The target, a glyoxalase-like domain-containing protein: MTETNEPAETAETADTPRTAETPAPATPAPLHWKLVIDCANPQSQADFWAAALHYAVEDNSAFIERLLELGAVPREAVVEFHARLAFRDLVAVRHPDDPYDQDSGTGLGRRLLFQRVPEAKTGKNRLHLDLHPAAGEREGEVERLERLGASVLRRVKEPGGEWVVMADPEGNEFCVQ

The starting design, a 63-residue minibinder: MTDAERLALTNELLDRLEVALKNDDGSEASKAEIRRLRKRIFGLLKPVFYGADSEVEDPNADE

Predicted structure:
């Protein structure tokens, strides 16, 4: 007995993949995320990290003006930052090539959100960024980051590699590899 | 809900708030609608601009 009556389903992909007739199942979309970083001063932290990463500080000013006009935010929640209105208790930085919401200035891709909190940092962070300069550029980047207000905590040289452990202006640890 | 979806809904509510403010006749019904819209807007914005676990208080909670 032959199985030739089913070759269309099994042989349909001989020259035409099943995906041409039966599209491949879609992969579930990855979750979107942003990183929130608690801090004492979100304005200065955003300035440091935007300069460090070559990211853009979000411009929320047109959105804030509308919120104030409509009474949807109190004036106490708004300050001046870079000669424009900004939220007092938060500032975000975004990757300049990623999409952002033009009405609010909110980054929709890679985004760090600095949030003012009353609690001081009391221990080593359990998360940190690794920064990856091009080969041979690590020490120049370390010097640049120091001029921006970072501090070197430790230089590491091991058989598997070299890196510099640094702290941002509020003492948050990160590595330059 | 993504930040993009949250912002889109916020803008819809801001449009409705703008209309409600223009139509405010001073009645308690008009004032209640304005307070309700402001509360909804703050609730949508908090996770976008303050992080979901922020202790920021709704400025309209007592109105």
């Amino acid at each position: 007995m032959t199985e030739t009556n089913e070759p269309a389903e099994t042989a349909e992909t001989a020259d035409t993949p099943r995906t041409a007739e039966t599209p491949a199942p879609a992969t579930p979309a990855p979750l979107h995320w942003k990183l929130v970083i608690d801090c004492a001063n979100p304005q200065s932290q955003a300035d440091f990290w935007a300069a460090a990463l070559h990211y853009a500080v979000e411009d929320n000013s047109a959105f804030i003006e509308r919120l104030l006009e409509l009474g949807a935010v109190p004036r106490e929640a708004v300050v001046e930052f870079h000669a424009r209105l900004a939220f007092r208790d938060l500032v975000a930085v975004r990757h300049p090539d990623d999409p952002y919401d033009q009405d609010s200035g909110t980054g929709l891709g890679r985004r760090l959100l600095f949030q003012r909190v009353p609690e001081a940092k009391t221990g080593k962070n359990r998360l940190h960024l690794d920064l990856h300069p091009a080969a041979g550029e690590r020490e120049g980047e370390v010097e640049r980051l120091e001029r921006l207000g970072a501090s070197v905590l430790r230089r590491v040289k091991e058989p598997g590699g070299e890196w510099v452990v640094m702290a941002d202006p509020e003492g948050n640890e990160f590595c330059v590899q | 809900m993504t930040d993009a979806e949250r912002l889109a809904l916020t803008n819809e509510l801001l449009d409705r708030l703008e209309v409600a403010l223009k139509n405010d006749d001073g009645s308690e019904a008009s004032k209640a609608e304005i307070r309700r819209l402001r509360k909804r807007i703050f609730g949508l914005l908090k996770p976008v601009f303050y992080g979901a676990d922020s202790e920021v208080e709704d400025p309209n909670a007592d109105e």

The site includes a target helix bearing Phe63, Arg66, Leu67 and Leu70, strand residues such as Phe87, Leu90, Arg111 and Gln115, and the surrounding loops. The binder meets it with two helices and a trailing loop. Swaps are always in the binder, and the residues they touch are the target's. All structures and binding effects here are computed, not measured, and may be mistaken.

The first candidate is Ala4→Trp + Arg38→Thr + Pro59→Met + Asn60→Met. Ala4 rests on Leu108, Arg38 hydrogen-bonds to the backbone of Leu70 and Gly71, Pro59 lies against Pro74, and Asn60 grazes Gly71. These swaps are predicted to weaken affinity sharply. No reliable pose emerges, though threonine is probably too short to replace arginine's bonds.

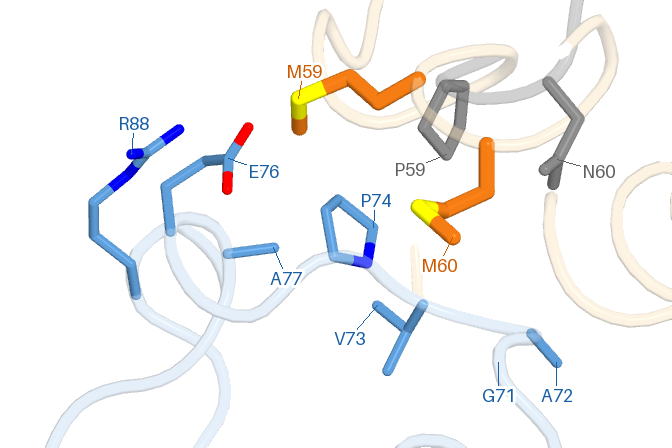
Pro59→Met and Asn60→Met near target Gly71 and Pro74, with old side chains gray, new ones orange and target residues blue. Each close-up shows one of several predicted models, with close polar atoms joined by dashes; the description keeps to bonds found in a majority of the models.

Next is Leu7→Glu + Glu18→Arg, both in helix 1. Leu7 sits against Asp101 and Thr106, while Glu18 pairs with Arg66 and touches Leu70. Given these swaps, the binder is expected to bind far worse. Its placement is uncertain, but each swap could bring like charges together.

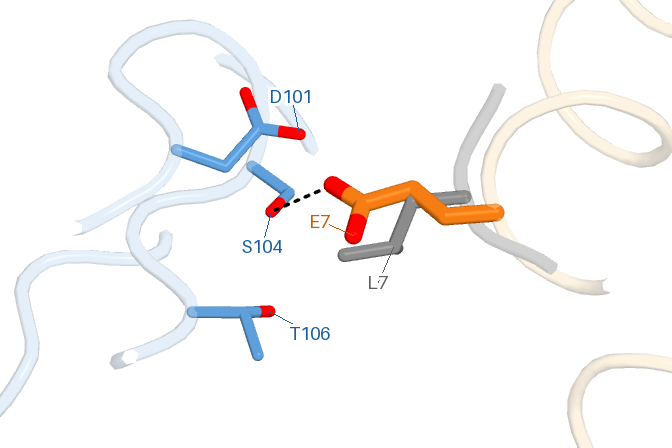
Leu7→Glu beside target Asp101, Ser104 and Thr106.

Leu14→Asp + Asp15→Gln + Ile41→Leu + Gly51→Ser follows. Leu14 nestles among Phe63, Arg66, Leu67 and Leu70, and Asp15 forms a salt bridge with Arg66. Ile41 brushes Leu67 and Ala72, and Gly51's backbone bonds to Gln115. Relative to the working design, this is predicted to bind far worse. There is no trustworthy pose, but burying a charge at 14 is a plausible cost.

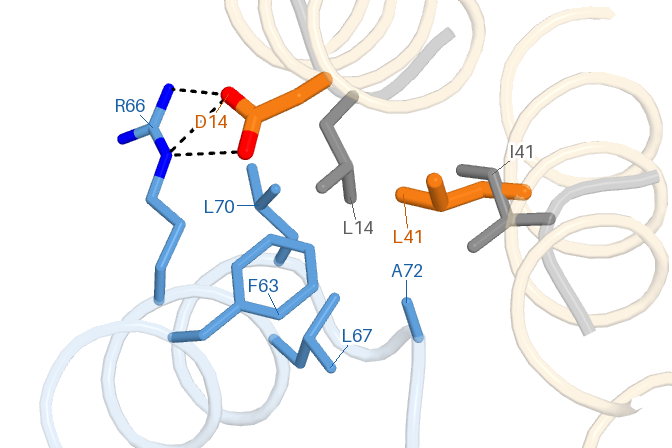
Leu14→Asp and Ile41→Leu near target Phe63, Leu67 and Leu70.

Ala4→Trp + Leu14→Trp + Phe49→Thr + Gly51→Glu revisits the contacts with Leu108, the target helix and Gln115, and replaces a ring lying against Phe63, Phe87 and Leu90. Predicted affinity falls steeply, with no settled pose. The tryptophans may crowd the interface while threonine leaves a gap.

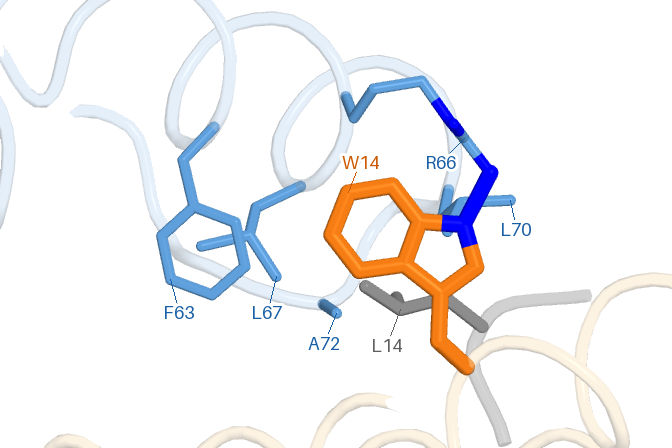
Leu14→Trp facing target Phe63, Arg66, Leu67 and Leu70.

In Leu7→Met + Leu17→Glu + Leu21→His + Leu45→Ile, Leu7 starts against Asp101 and Thr106, Leu17 and Leu21 cover Leu70, and Leu45 meets Phe63 and Leu67. With these swaps, binding is expected to be much poorer. The model finds no dependable pose, perhaps because Leu70 loses its nonpolar cover.

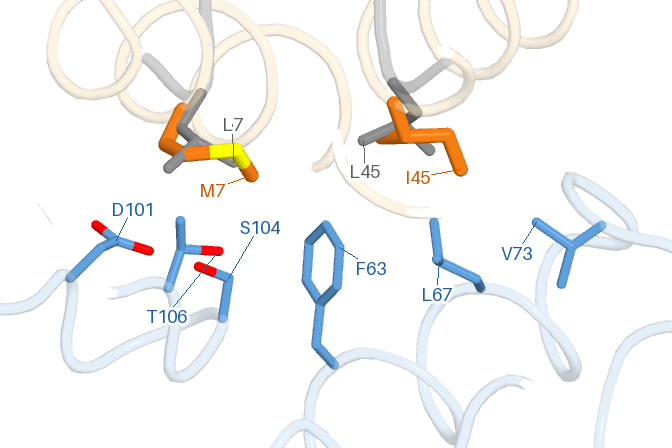
Leu7→Met and Leu45→Ile near target Asp101, Thr106, Phe63 and Leu67.

Asp53→Asn + Ser54→Ala changes loop residues that only skim Gln115. This candidate is predicted to bind about the same as the working design. Asn53 makes no lasting contact and Ala54 still skims Gln115, so little appears to depend on these side chains.

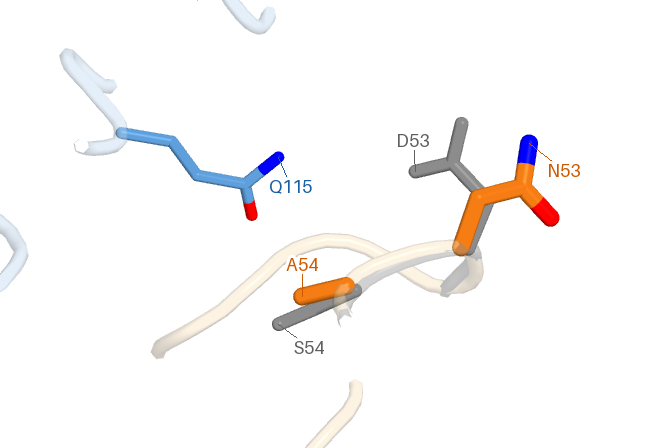
Asp53→Asn and Ser54→Ala beside target Gln115.

Ala4→Asn + Asp15→Asn + Phe49→Tyr + Ser54→Phe alters the Leu108 contact, an Arg66 salt bridge, the ring against Phe63, Phe87 and Leu90, and the light touch on Gln115. The prediction is weaker affinity. Asn4 keeps Leu108, Tyr49 bonds to Thr106, and Phe54 reaches Pro74, Glu76, Ala77 and Arg88. However, Asn15 offers Arg66 only a neutral hydrogen bond, and binder positions 49 and 50 both leave Leu90. Those losses may outweigh the gains.

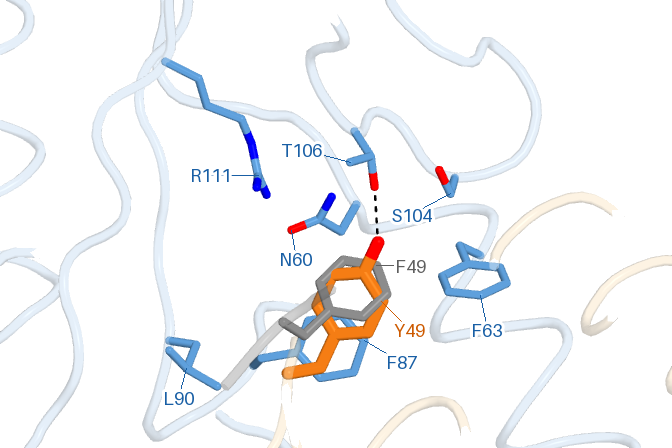
Phe49→Tyr among target Phe63, Phe87, Leu90 and Thr106.

The next candidate is Leu17→Gln + Leu45→Ala + Val48→Pro + Pro59→Ala. The leucines touch the target helix, Val48's backbone bonds to Arg111, and Pro59 meets Pro74. So changed, the binder is expected to bind far worse. No convincing pose results; thinner packing and a backbone constrained by proline are both possible causes.

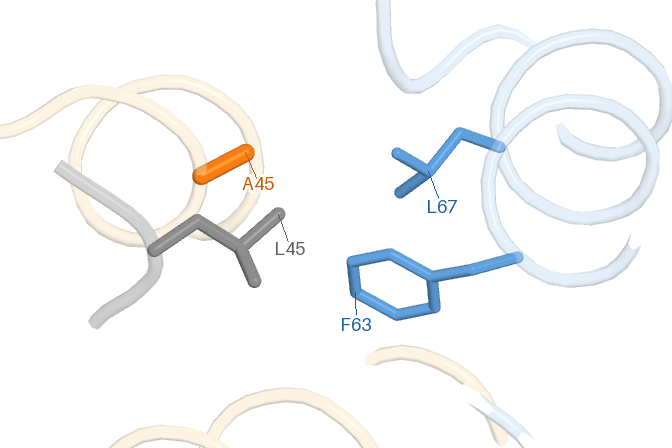
Leu45→Ala opposite target Phe63 and Leu67.

Leu7→Gly + Leu17→Tyr + Glu18→Tyr + Val48→Gly replaces residues touching Asp101 and Thr106, Leu70, Arg66 and Arg111. Against the working design, its computed binding is much weaker. The pose is unresolved, but glycines can loosen helices, and tyrosine cannot form a salt bridge with Arg66.

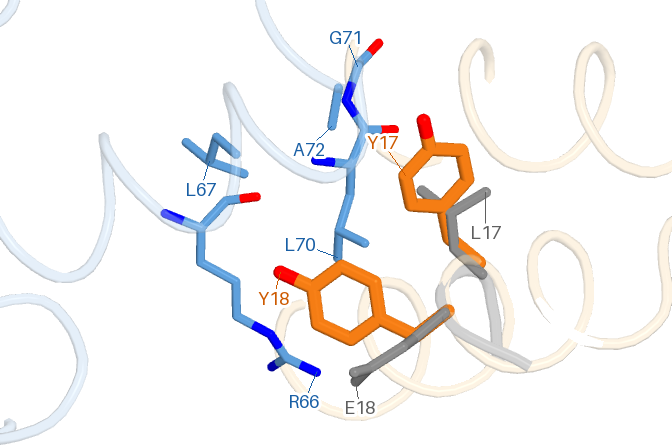
Leu17→Tyr and Glu18→Tyr near target Arg66 and Leu70, with the variant laid onto the earlier design's pose.

Leu7→Asp + Leu14→Met + Leu17→Asp + Leu45→Ala takes one leucine from Asp101 and Thr106 and the others from the target helix. The expected effect is a large loss of affinity. Met14 keeps leucine's partners and Asp7 bonds to Thr106, but Asp17 and Ala45 hardly reach the target. The binder's Glu18 and Leu21 also slip off Leu70, suggesting that hydrophobic packing has come apart.

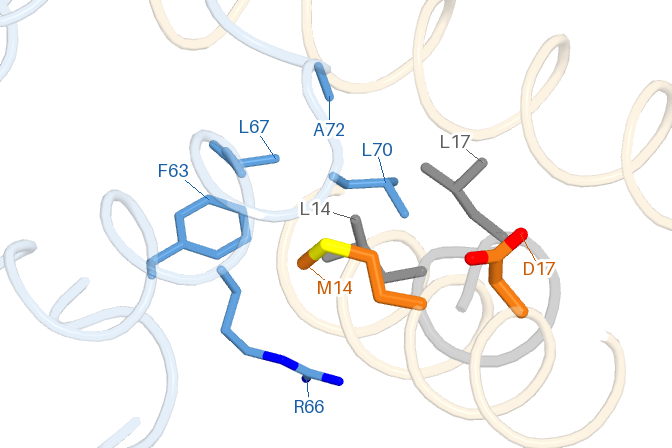
Leu14→Met and Leu17→Asp along target Phe63, Leu67 and Leu70.

In Asn11→Tyr + Asp15→Pro + Ala52→Gly + Glu63→Asp, Asn11 lightly touches Phe63, Arg66 and Asp103, Asp15 pairs with Arg66, and the others have no stable partner. With this set, the binder is predicted to bind far worse. Tyr11 meets Phe63 and bonds to Asp101, but the salt bridge at 15 disappears and the binder's Leu14 leaves Phe63 and Leu67. A mid-helix proline probably distorts this face.

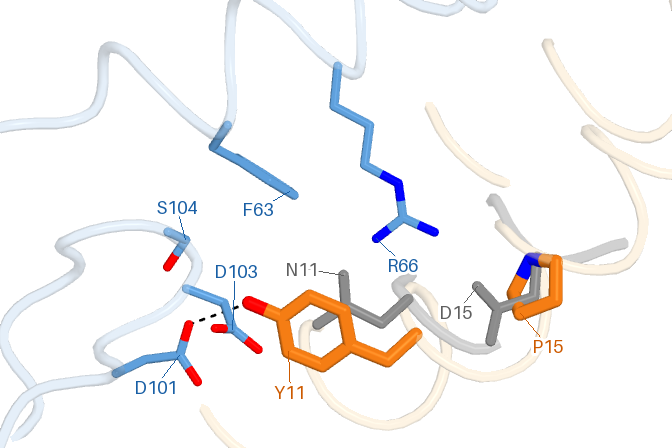
Asn11→Tyr and Asp15→Pro near target Phe63, Arg66 and Asp101.

Tyr50→Ala + Val56→Ile lies in the trailing loop, where Tyr50 rests on Leu90 and Val56 has no regular partner. Relative to the working design, it is predicted to bind better. Ala50 only grazes Asp89 and Leu90, while Ile56 settles against Glu76, Ala77 and Arg88. The binder's Phe42 gains Pro74, and its Phe49 trades Phe63 for Val73 and Ala77. The loop may fit more easily, though neither swap is tested alone. Both carry forward.

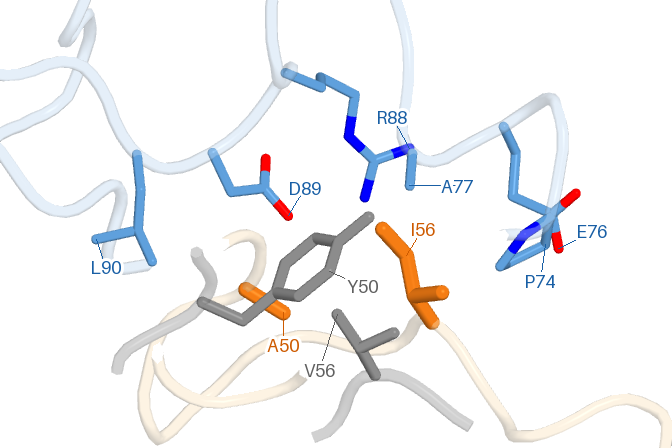
Tyr50→Ala and Val56→Ile near target Glu76, Ala77, Arg88 and Leu90, with the old binder laid onto the new pose.

Next comes Arg16→Glu + Glu28→Pro + Leu45→Ile + Asn60→Phe. Only Leu45 has steady partners, Phe63 and Leu67. The set is predicted to improve affinity. The pose shifts, Ile45 keeps both partners, and Phe60 lands on Ala72, while the recent contacts with Pro74, Val73 and Ala77 from binder positions 42 and 49 lapse. Glu16 and Pro28 stay off the target. Added nonpolar packing may help, but the credit cannot be divided. All four join the working design.

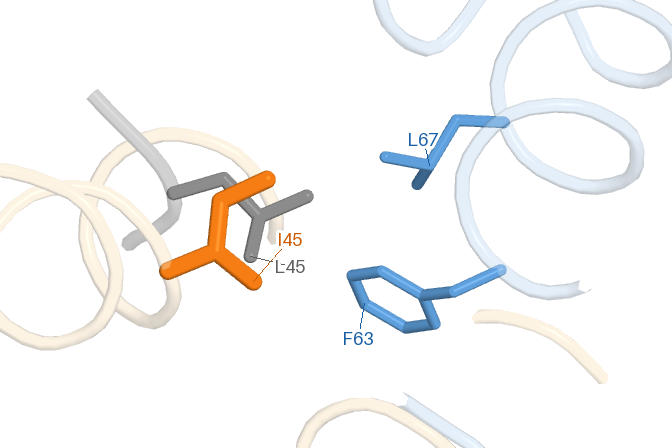
Leu45→Ile against target Phe63 and Leu67.

Leu21→Phe + Arg38→Ser + Pro47→Asp + Phe60→Met changes the residues touching Leu70, the Leu70 and Gly71 backbone, Lys34 and Ala72, respectively. A binder carrying these is expected to bind far worse. No pose is credible, and a short residue at 38 again seems unlikely to reach the target backbone.

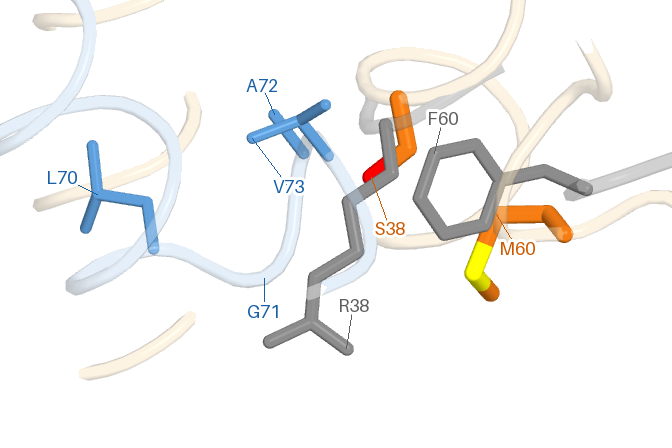
Arg38→Ser and Phe60→Met near target Leu70, Gly71 and Ala72.

In Ile45→Ala + Ser54→Gln, Ile45 lies against Phe63 and Leu67 and Ser54 brushes Gln115. This is predicted to bind worse than the working design. Gln54 now leans on Gln115, but Ala45 loses steady contact. Alanine seems too small here, consistent with the earlier candidates that carry it at 45.

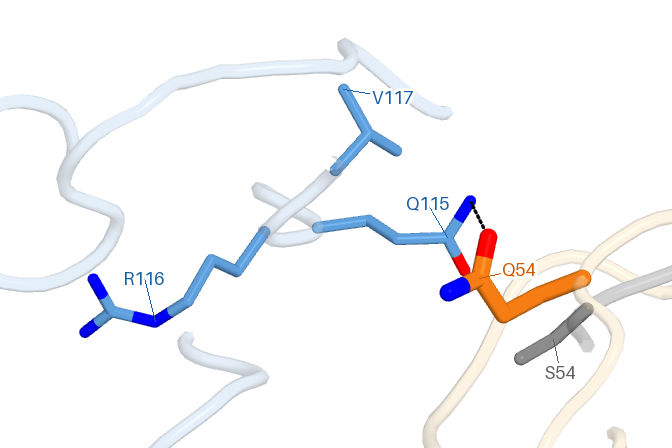
Ser54→Gln beside target Gln115, Arg116 and Val117.

Asp15→Leu + Phe60→Tyr replaces an Arg66 salt-bridge partner and the ring on Ala72. Modelled affinity weakens. Tyr60 keeps Ala72 and adds a bond to Gly71's backbone, whereas Leu15 scarcely reaches Arg66. The missing charge pair is a likely cause, and the binder's Glu55 also comes unfavorably close to target Glu119.

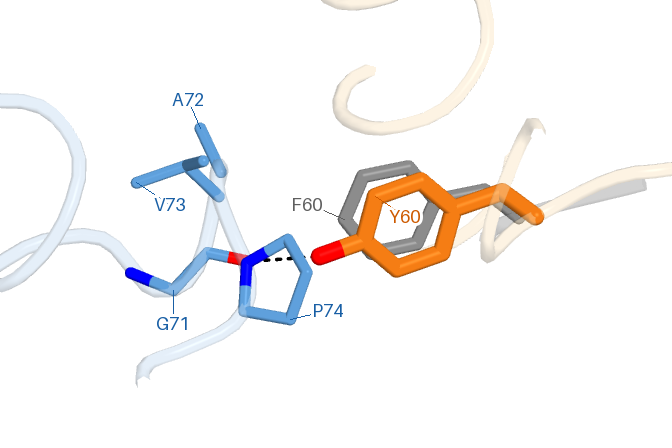
Phe60→Tyr near target Gly71 and Ala72.

In Thr10→Ala + Ala32→Arg + Glu33→Leu + Asp58→Asn, only Thr10 touches the target, at Phe63. Given these swaps, the binder is expected to bind better. None of the new residues makes steady contact, so the explanation is unclear. The binder's Leu14 regains Phe63, perhaps using room left by threonine, and its Asp53 bonds to Gln115 despite nearing the like-charged target Asp38. These swaps are kept.

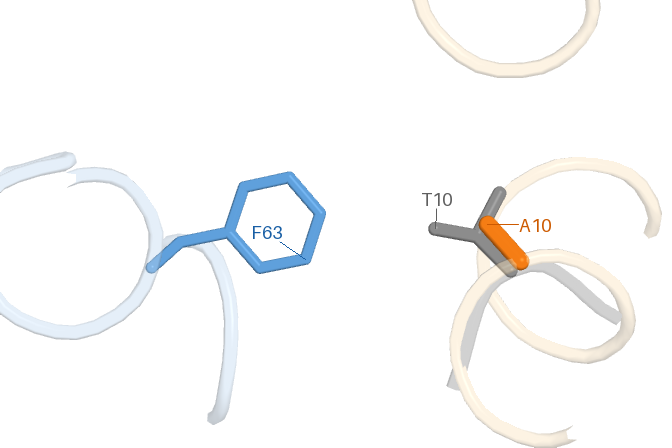
Thr10→Ala beside target Phe63.

Asp3→Tyr + Leu21→Ser + Val48→Tyr + Phe49→Tyr follows. Asp3 pairs with Lys34 and Arg111, Leu21 covers Leu70, Val48 touches Thr106 and bonds to Arg111 through its backbone, and Phe49 meets target Asn60, Phe63 and Phe87. Compared with the working design, this is predicted to bind far worse. The pose moves, and Tyr49 turns toward Val73, Pro74 and Ala77. Tyr3 bonds to Arg111, but the salt bridges at 3 and the backbone bonds at 47 and 48 vanish, which may unseat this end of the interface.

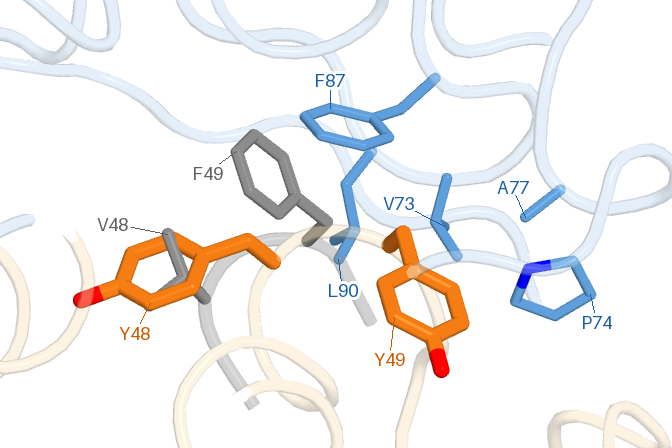
Val48→Tyr and Phe49→Tyr near target Val73, Pro74, Phe87 and Leu90, with the old binder laid onto the new pose.

In Leu14→Asp + Phe60→Thr, Leu14 sits among Phe63, Leu67 and Leu70, and Phe60 rests on Ala72. The pair is predicted to weaken affinity greatly. Asp14 gains a salt bridge with Arg66 but gives up Phe63 and Leu67, and Thr60 trades Ala72 for Gly71's backbone. The new polar bonds apparently fail to repay the lost nonpolar contact.

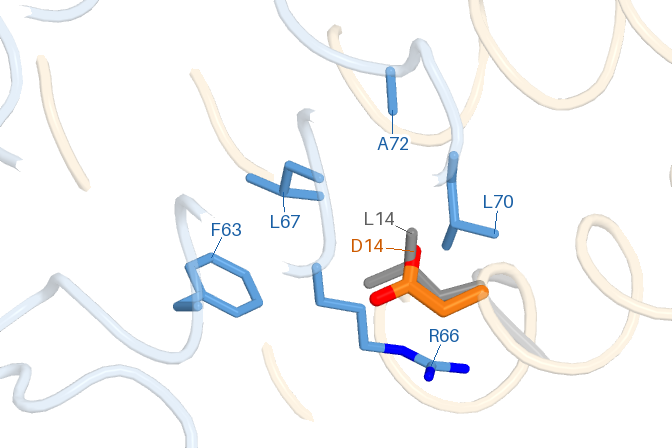
Leu14→Asp facing target Phe63, Arg66, Leu67 and Leu70.

The best design combines Tyr50→Ala + Val56→Ile, then Arg16→Glu + Glu28→Pro + Leu45→Ile + Asn60→Phe, then Thr10→Ala + Ala32→Arg + Glu33→Leu + Asp58→Asn. It is predicted to bind far better than the start, with a confidently modelled interface.

Its sequence: MTDAERLALANELLDELEVALKNDDGSPASKRLIRRLRKRIFGLIKPVFAGADSEIENPFADE

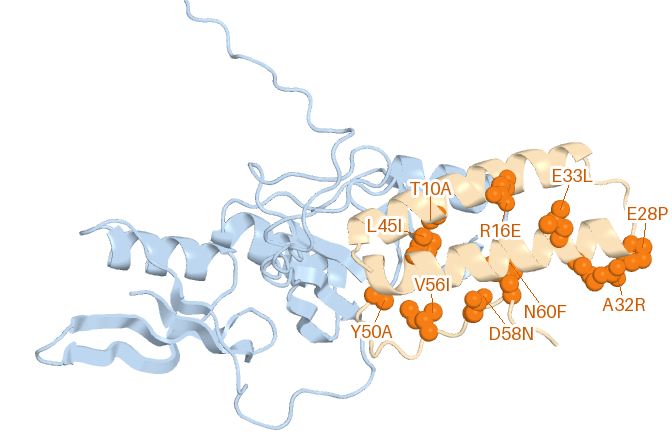
The whole final complex, with the target pale blue, the binder pale orange and side chains that differ from the start as orange spheres.

The predictions favor a binder that covers the target's Phe63, Leu67 and Leu70 with medium-sized aliphatic side chains: leucines at 14, 17 and 21, and isoleucine or leucine at 45. Beside these, Leu7 meets Asp101 and Thr106, and Phe49 meets Phe63 and Phe87. Acids suit the basic rim, with binder Asp15 and Glu18 facing Arg66 and Asp3 facing Lys34 and Arg111. The binder's long Arg38 reaches the backbone of Leu70 and Gly71, while its own backbone at 47, 48 and 51 bonds to Lys34, Arg111 and Gln115. In the trailing loop, the favored design has a small residue at 50, proline at 59 and a ring at 60.

The predictions disfavor charged or undersized residues on the hydrophobic patch, loss of the acids facing Arg66, and proline in the middle of helix 1. New hydrogen bonds do not appear to compensate for lost packing or salt bridges. Because every candidate changes several residues together, these preferences remain inferences from combinations.